Interviewer: The target is a bacterial DUF6129 domain-containing protein, possibly just one domain of it: MITTNQVNAIAAEIEALGVDESTISVLRQQYQSIHFTYCMDDDLPNNTPVIEHKDFNLYLVDGREHCLCLTNDYEAATGIVVAEVIAD

The binder is a nanobody, numbered sequentially along its chain, and it starts as: QVQLVESGGGLVQPGGSLRLSCVASGFTGEWLGHNWFRQAPGKEREFVAGVHGGGGSTYYADSVKGRFTVSRDDAKNTVYLQMNSLKPEDTGVYYCKRIEWDSPGSLWGQGTQVTVSS

A model of the two together, with the target as the first chain:
Amino acid sequence: MITTNQVNAIAAEIEALGVDESTISVLRQQYQSIHFTYCMDDDLPNNTPVIEHKDFNLYLVDGREHCLCLTNDYEAATGIVVAEVIAD
Amino acid sequence: QVQLVESGGGLVQPGGSLRLSCVASGFTGEWLGHNWFRQAPGKEREFVAGVHGGGGSTYYADSVKGRFTVSRDDAKNTVYLQMNSLKPEDTGVYYCKRIEWDSPGSLWGQGTQVTVSS
């Protein structure tokens, strides 16, 4: 399960470290029960993030039982997508 | 190591059909999405259509809804784009991009040219 406190802490850490592969590696070590993946935000059309930021958005993923579905249900969530936002 | 290869492009008349293929190799895990993009000369690359990894739901840009269909064959690690009722404005290089569940995230394919002209 993923909590709102975890999501907020993760967002703050990404803001401090930047949106890149080294940051994802740090998050994976700190939150071993959460699966992290990275993409461009343009890769996720028509989805609602749980964290909106000028440089990135965060999305929750339900990866239980081969679902791999975007979700806003924190109790169902097992993963986080860090989606990089490229400003206009 | 990870590669996406598009194929199936060509020259067709308006109203015609083509089926594009995107074959993925080097992938060993699950994926969140597999998307098609296109780029016309002098324009930015734009989203066309895609399919989610879980549940297999498909999604489309408004400009292609009702004309294009995405499908998948997981045994061949391939995603298809069936394009019907093609119009000159559909002309461009079509690319696929897969969002992997594991890093390094996603990669673009090399592209396949689609030309719709009378």
């Amino acid at each position: 399960m993923i909590t709102t406190n975890q999501v907020n802490a993760i967002a703050a850490e990404i803001e401090a470290l930047g949106v890149d592969e080294s940051t994802i590696s740090v998050l994976r070590q700190q939150y071993q029960s959460i699966h992290f993946t990275y993409c461009m935000d343009d890769d996720l059309p028509n989805n609602t993030p749980v964290i909106e930021h000028k440089d990135f958005n965060l999305y929750l993923v339900d990866g239980r039982e081969h679902c791999l579905c975007l979700t806003n249900d924190y109790e169902a969530a097992t993963g986080i997508v860090v989606a990089e936002v490229i400003a206009d | 190591q990870v590669q996406l290869v598009e194929s199936g492009g060509g020259l067709v008349q308006p109203g015609g059909s083509l089926r594009l293929s995107c074959v993925a190799s080097g992938f060993t895990g699950e994926w969140l999405g597999h998307n098609w993009f296109r780029q016309a000369p002098g324009k930015e690359r734009e989203f066309v259509a895609g399919v989610h990894g879980g549940g297999g739901s498909t999604y489309y840009a408004d400009s292609v809804k009702g004309r294009f269909t995405v499908s998948r064959d997981d045994a061949k690690n391939t995603v298809y784009l069936q394009m019907n009722s093609l119009k000159p404005e559909d002309t461009g290089v079509y690319y696929c991009k897969r969002i992997e569940w594991d890093s390094p995230g996603s990669l673009w394919g090399q592209g396949t040219q689609v030309t719709v002209s009378s």

How does it sit?

Designer: In CDR3, Trp101 lies against the target's His35, Thr37, Val61 and Leu68, while Lys97 forms a salt bridge with target Asp43. CDR1 and CDR2 meet target Leu68, and the binder's Phe47 and Tyr59 rest on target Pro45. Nothing here is measured in a lab: the structures are predicted, and each effect is judged from the computed interface.

Interviewer: Is binding lost with the first change, W31L?

Designer: Yes, predicted binding declines. Trp31 in CDR1 only grazes target Leu68, yet with leucine there the binder cannot be placed reliably. So faint a contact doesn't explain the loss. The starting sequence remains the working design.

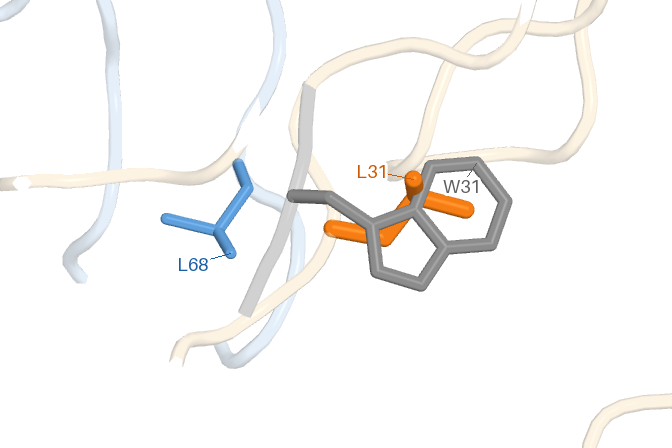
W31L near target Leu68, with the old side chain gray, the new one orange and target residues blue. The close-ups each come from a single predicted structure, whose polar contacts are dashed; the text counts only contacts that most of the models share.

Interviewer: Could G54S/P104S cost the binder some of its grip?

Designer: No, the modelled grip tightens, and both changes are kept. In CDR2, Ser54 trades glycine's backbone hydrogen bond to target Leu68 for contact with Cys67 and Leu68. In CDR3, Pro104 only brushed target Glu21, whereas Ser104 hydrogen-bonds to target Arg28. A small polar residue plausibly suits that arginine, though the trial cannot separate the changes.

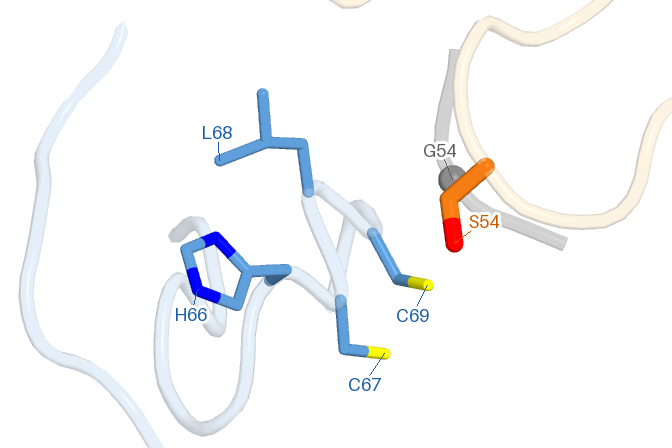
G54S beside target His66, Cys67, Leu68 and Cys69.

Interviewer: Does L32F/S106F leave binding unchanged?

Designer: No, predicted binding goes down, and the pair is dropped. Leu32 in CDR1 sat against target Thr37 and Leu68, and Ser106 in CDR3 skimmed target Tyr38 and Met40. With two phenylalanines, no dependable pose emerges. Either ring might crowd the interface.

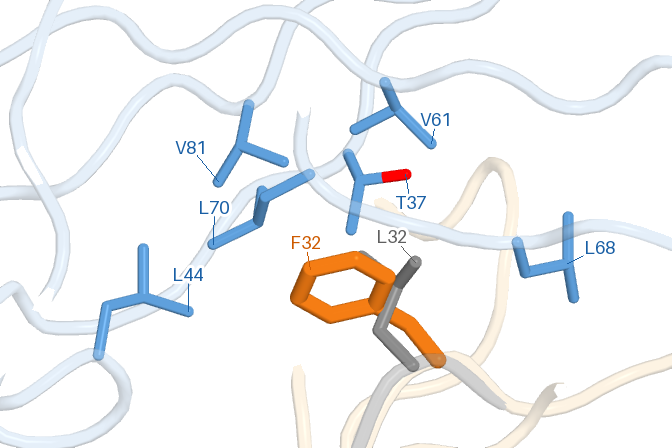
L32F among target Thr37, Leu44, Val61, Leu68, Leu70 and Val81.

Interviewer: Is binding lost with W31V?

Designer: No, the prediction is a gain, so Val31 joins the working design. Like tryptophan, it hardly reaches target Leu68. Elsewhere, the binder's Asn35 gains a hydrogen bond to target Asp43, while Ser54 and Tyr59 lose some contact. The effect may be indirect, through loop shape, since the local contacts don't explain why valine helps and leucine hurts.

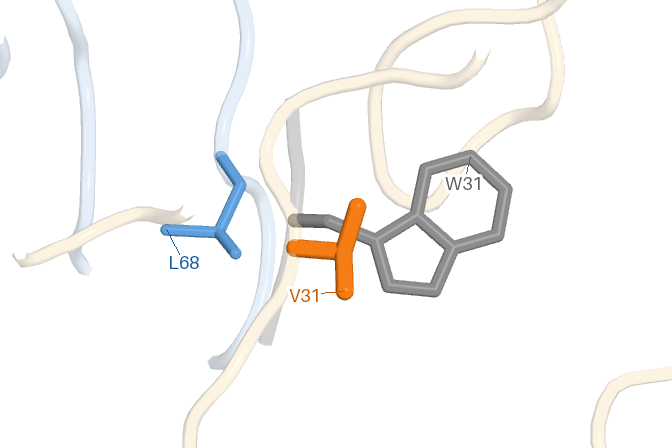
W31V near target Leu68.

Interviewer: Could Y59P/I99P weaken the grip?

Designer: Yes, the predicted grip loosens sharply, and neither is kept. Tyr59 in CDR2 lightly touched target Pro45, and Ile99 in CDR3 nestled against target Cys39 and Asp43. The variant has no trustworthy placement. Proline restricts the backbone and removes its hydrogen-bond donor, so either change could distort the binding surface.

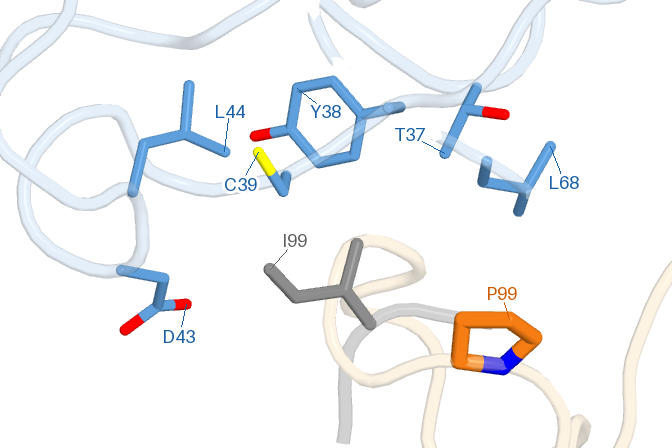
I99P with target Thr37, Tyr38, Cys39, Asp43, Leu44 and Leu68.

Interviewer: Does L32S/S103W/G105Y leave binding as it is?

Designer: No, computed binding falls a long way, and all three are discarded. Leu32 covered target Leu68. In CDR3, Ser103 hydrogen-bonded to target Arg28 and to the backbone of target Tyr38, which Gly105 just brushed. No reliable pose remains. Losing a hydrophobic contact could hurt, as could forcing large rings into a close backbone pairing.

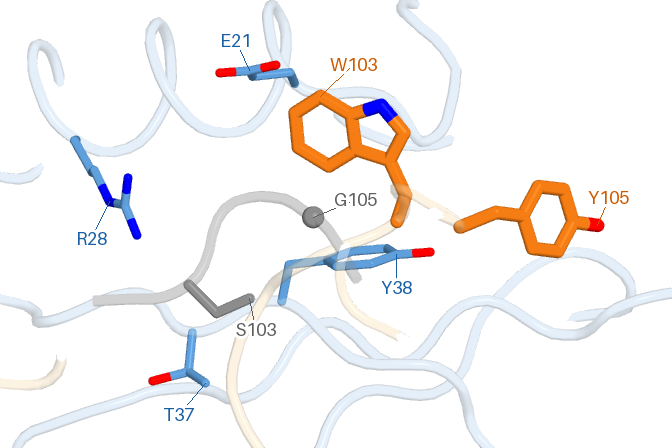
S103W and G105Y laid onto the earlier design's pose, with target Glu21, Arg28, Thr37 and Tyr38.

Interviewer: Is binding lost with L32W/Y59H?

Designer: Yes, it is predicted to decline, so the working design stands. Trp32 reaches beyond target Leu68 to Thr37, Leu44, Leu70 and Val81, and hydrogen-bonds to the Leu68 backbone. His59 loses tyrosine's light touch on target Pro45. Either change could be responsible, but broader contact evidently doesn't guarantee a better design.

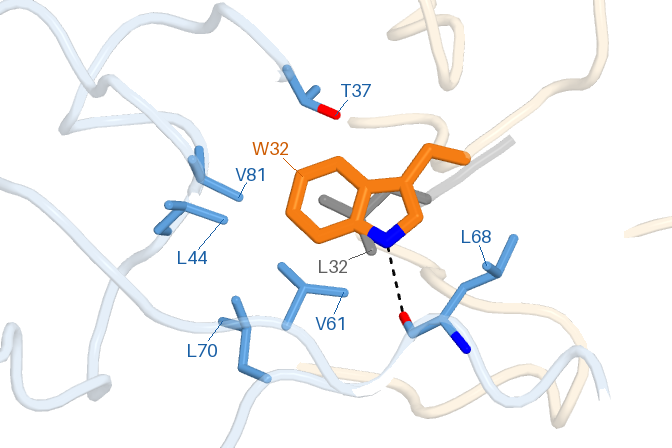
L32W among target Thr37, Leu44, Val61, Leu68, Leu70 and Val81.

Interviewer: Could G33A/I99V cost some grip?

Designer: No, the computed grip tightens, and both carry forward. Position 33 in CDR1 makes no lasting target contact before or after, and Val99 keeps isoleucine's contacts with target Cys39 and Asp43. The binder's Tyr59 settles back onto target Pro45, while Trp101 loses a hydrogen bond to target His35. Alanine may steady the loop, or valine may fit more neatly.

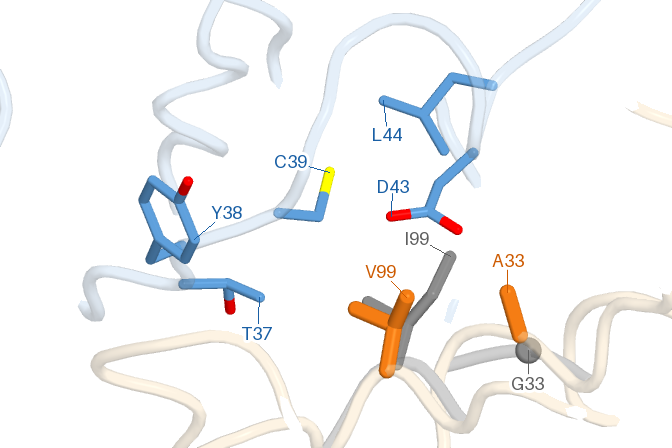
I99V and G33A with target Thr37, Tyr38, Cys39, Asp43 and Leu44.

Interviewer: Does L32P/Y59L/G105S leave binding unchanged?

Designer: No, predicted binding drops steeply, and the set is rejected. Leu32 met target Leu68, Tyr59 met target Pro45, and Gly105 skimmed target Tyr38. The variant finds no convincing position. Proline might bend CDR1, or leucine might replace the tyrosine ring poorly, but no single change can be blamed.

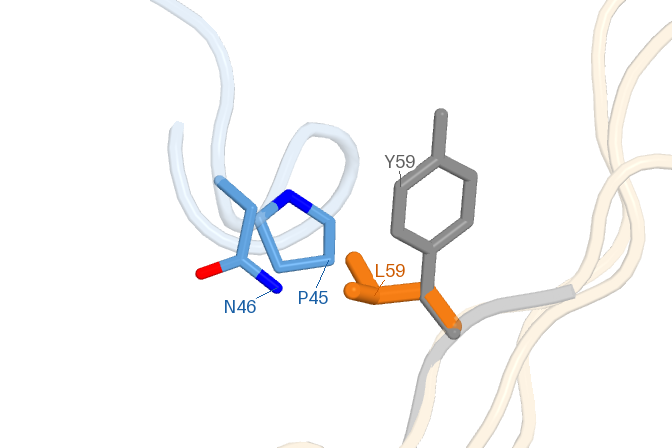
Y59L laid onto the earlier design's pose, with target Pro45 and Asn46.

Interviewer: Is binding lost with Y59T/S103Y?

Designer: Yes, the predicted loss is large, and neither stays. Thr59 still meets target Pro45 and adds Asn46. Tyr103, however, gives up serine's hydrogen bonds to target Arg28 and Tyr38, and only grazes Arg28 and Thr37. Neighbouring Asp102 also lets go of target Arg28. That points toward the ring displacing CDR3, though Thr59 may contribute.

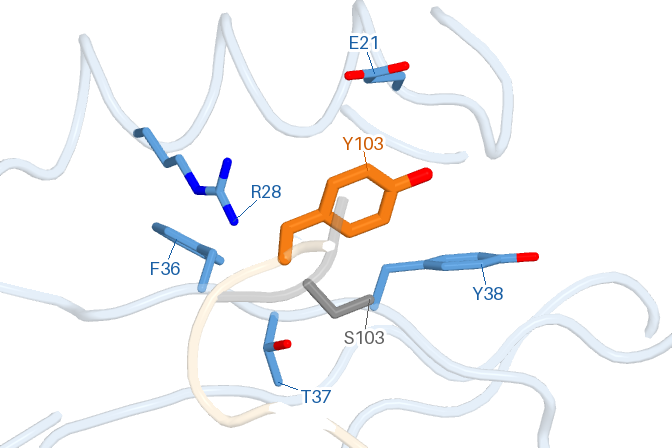
S103Y with target Glu21, Arg28, Phe36, Thr37 and Tyr38.

Interviewer: Could V99A/S103R loosen the binder's hold?

Designer: Yes, the modelled hold is much weaker, so both are dropped. Ala99 keeps target Asp43 but no longer reaches Cys39. Arg103 loses serine's hydrogen bonds and merely brushes target Thr37 and Tyr38. Alanine may be too short, and arginine too long, with an unwelcome positive charge near target Arg28.

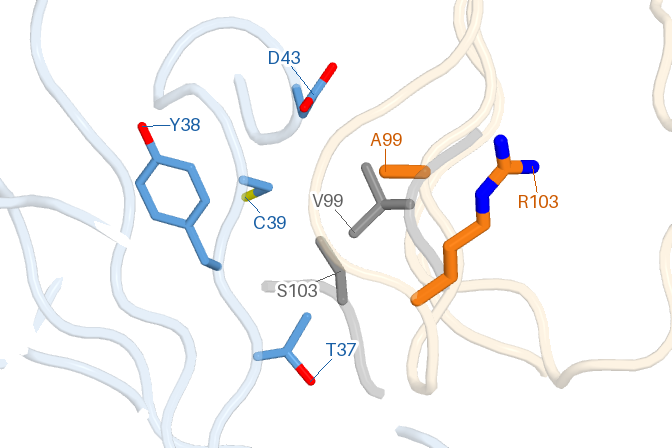
S103R and V99A with target Thr37, Tyr38, Cys39 and Asp43.

Interviewer: Does H34N/S54G/S57R leave binding unchanged?

Designer: No, predicted binding goes up, and all three enter the working design. Position 34 in CDR1 and position 57 in CDR2 have no persistent target contact either way. Ser54 was by now hydrogen-bonding to the backbone of target His66, and the restored glycine pairs backbone to backbone with target Cys67. Its flexibility may allow that approach, but the credit cannot be divided.

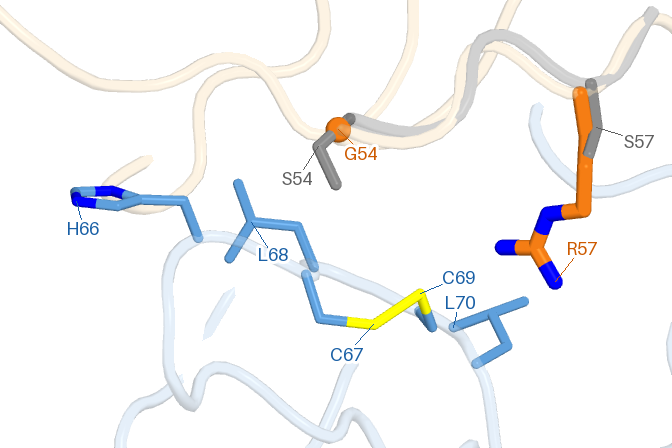
S54G and S57R with target His66, Cys67, Leu68, Cys69 and Leu70.

Interviewer: Is binding lost with Y59E/D102Y/S104W?

Designer: Yes, computed binding declines heavily, and none is kept. Glu59 exchanges contact with target Pro45 for a hydrogen bond to Asn46. Tyr102 leans on target His35 but loses aspartate's hydrogen bonds to His35 and Arg28. Trp104 spreads over target Asp20, Glu21, Ile24 and Tyr38, abandoning Arg28 too. The added bulk apparently cannot replace the polar network.

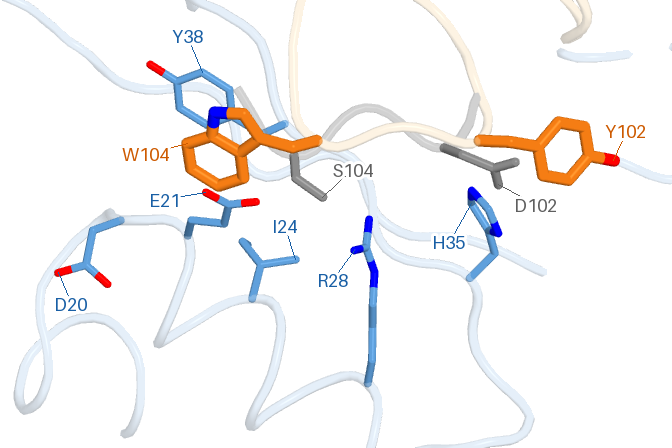
S104W and D102Y with target Asp20, Glu21, Ile24, Arg28, His35 and Tyr38.

Interviewer: Could E30I/S104P cost some grip?

Designer: Yes, the predicted grip loosens greatly, and the pair is set aside. Ile30 in CDR1 still touches target Leu68 but cannot make glutamate's hydrogen bond to target His66. Pro104 rests on target Glu21 instead of bonding to Arg28, and the binder's Asp102 loses Arg28 as well. This fits a need for serine at 104, although position 30 may matter too.

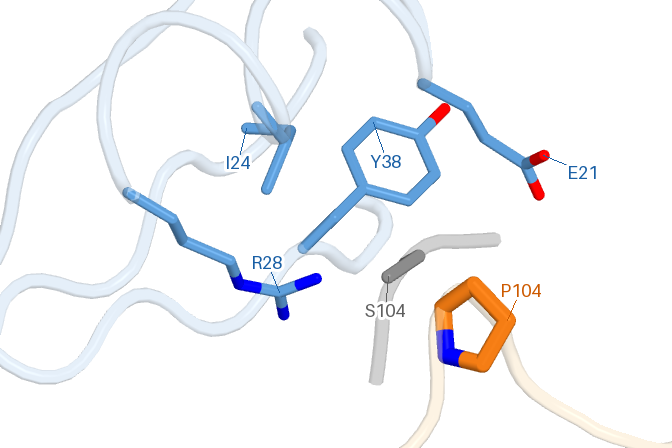
S104P with target Glu21, Ile24, Arg28 and Tyr38.

Interviewer: Does S103D alone leave binding unchanged?

Designer: No, modelled binding goes far down, so serine stays. Its hydrogen bonds to target Arg28 and Tyr38 vanish, leaving Asp103 with a backbone bond to target Thr37. The binder's Trp101 rearranges its contacts, and Leu32 leaves target Leu68. This single change suggests that a small hydroxyl side chain holds the loop in register, a job neither a carboxylate nor the larger residues tried can do.

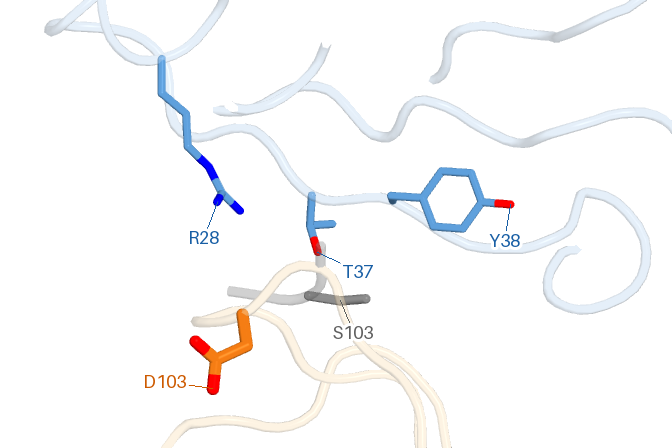
S103D with target Arg28, Thr37 and Tyr38.

Interviewer: Is binding lost with G54I/S104D?

Designer: Yes, the predicted decline is severe, and both are discarded. Ile54 touches target His66, Cys67 and Leu68 but loses glycine's backbone bond. Asp104 replaces serine's hydrogen bond to target Arg28 with a salt bridge and contacts Tyr38. Meanwhile, the binder's Leu32, Asn35 and His52 all lose contacts. Either change may shift the pose at a cost the salt bridge cannot repay.

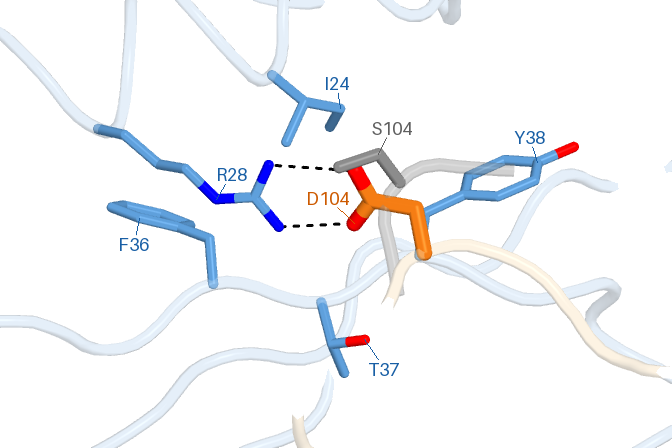
S104D with target Ile24, Arg28, Phe36, Thr37 and Tyr38.

Interviewer: Which design comes out best?

Designer: The one carrying W31V/G33A/H34N/S57R/I99V/P104S, with position 54 back at glycine. Its interface is confidently modelled, and it is predicted to bind far better than the start: QVQLVESGGGLVQPGGSLRLSCVASGFTGEVLANNWFRQAPGKEREFVAGVHGGGGRTYYADSVKGRFTVSRDDAKNTVYLQMNSLKPEDTGVYYCKRVEWDSSGSLWGQGTQVTVSS

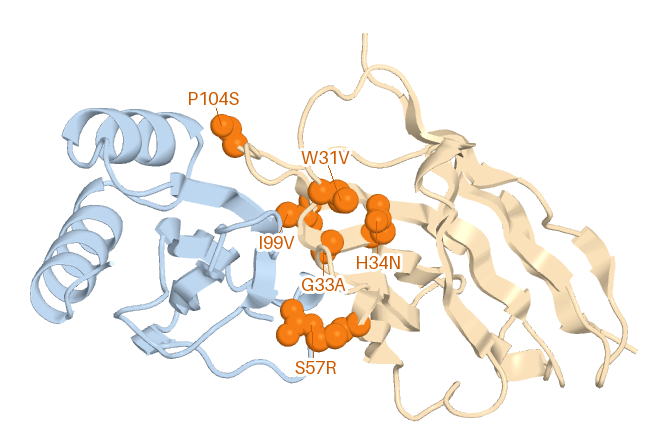
The whole final complex, with the target pale blue, the binder pale orange and side chains that differ from the start as orange spheres.

Interviewer: What does this target want from a binder?

Designer: The predictions favor a CDR3 that hydrogen-bonds along the target strand from His35 to Tyr38 and engages Arg28. That means Trp101 as a hydrophobic anchor, followed by the small polar Asp102, Ser103 and Ser104, with the clearest evidence for Ser103. Around target Asp43, they favor Lys97 for charge, Asn35 for hydrogen bonds and a branched Val99 that also reaches Cys39.

At the target's His66 to Leu68 loop, the best design uses Glu30, aliphatic Leu32 and flexible Gly54. It sets aromatic Phe47 and Tyr59 against target Pro45, and Phe37 and Trp108 against target Asp42 and Met40, respectively. Valine is favored at binder position 31 despite minimal contact.

The predictions argue against bulk or charge at binder positions 103 and 104, and against introducing prolines at the interface. Every variant replacing Leu32 or Tyr59 also fares worse, though always alongside other changes. Above all, avoid trading the CDR3 hydrogen bonds for extra surface contact.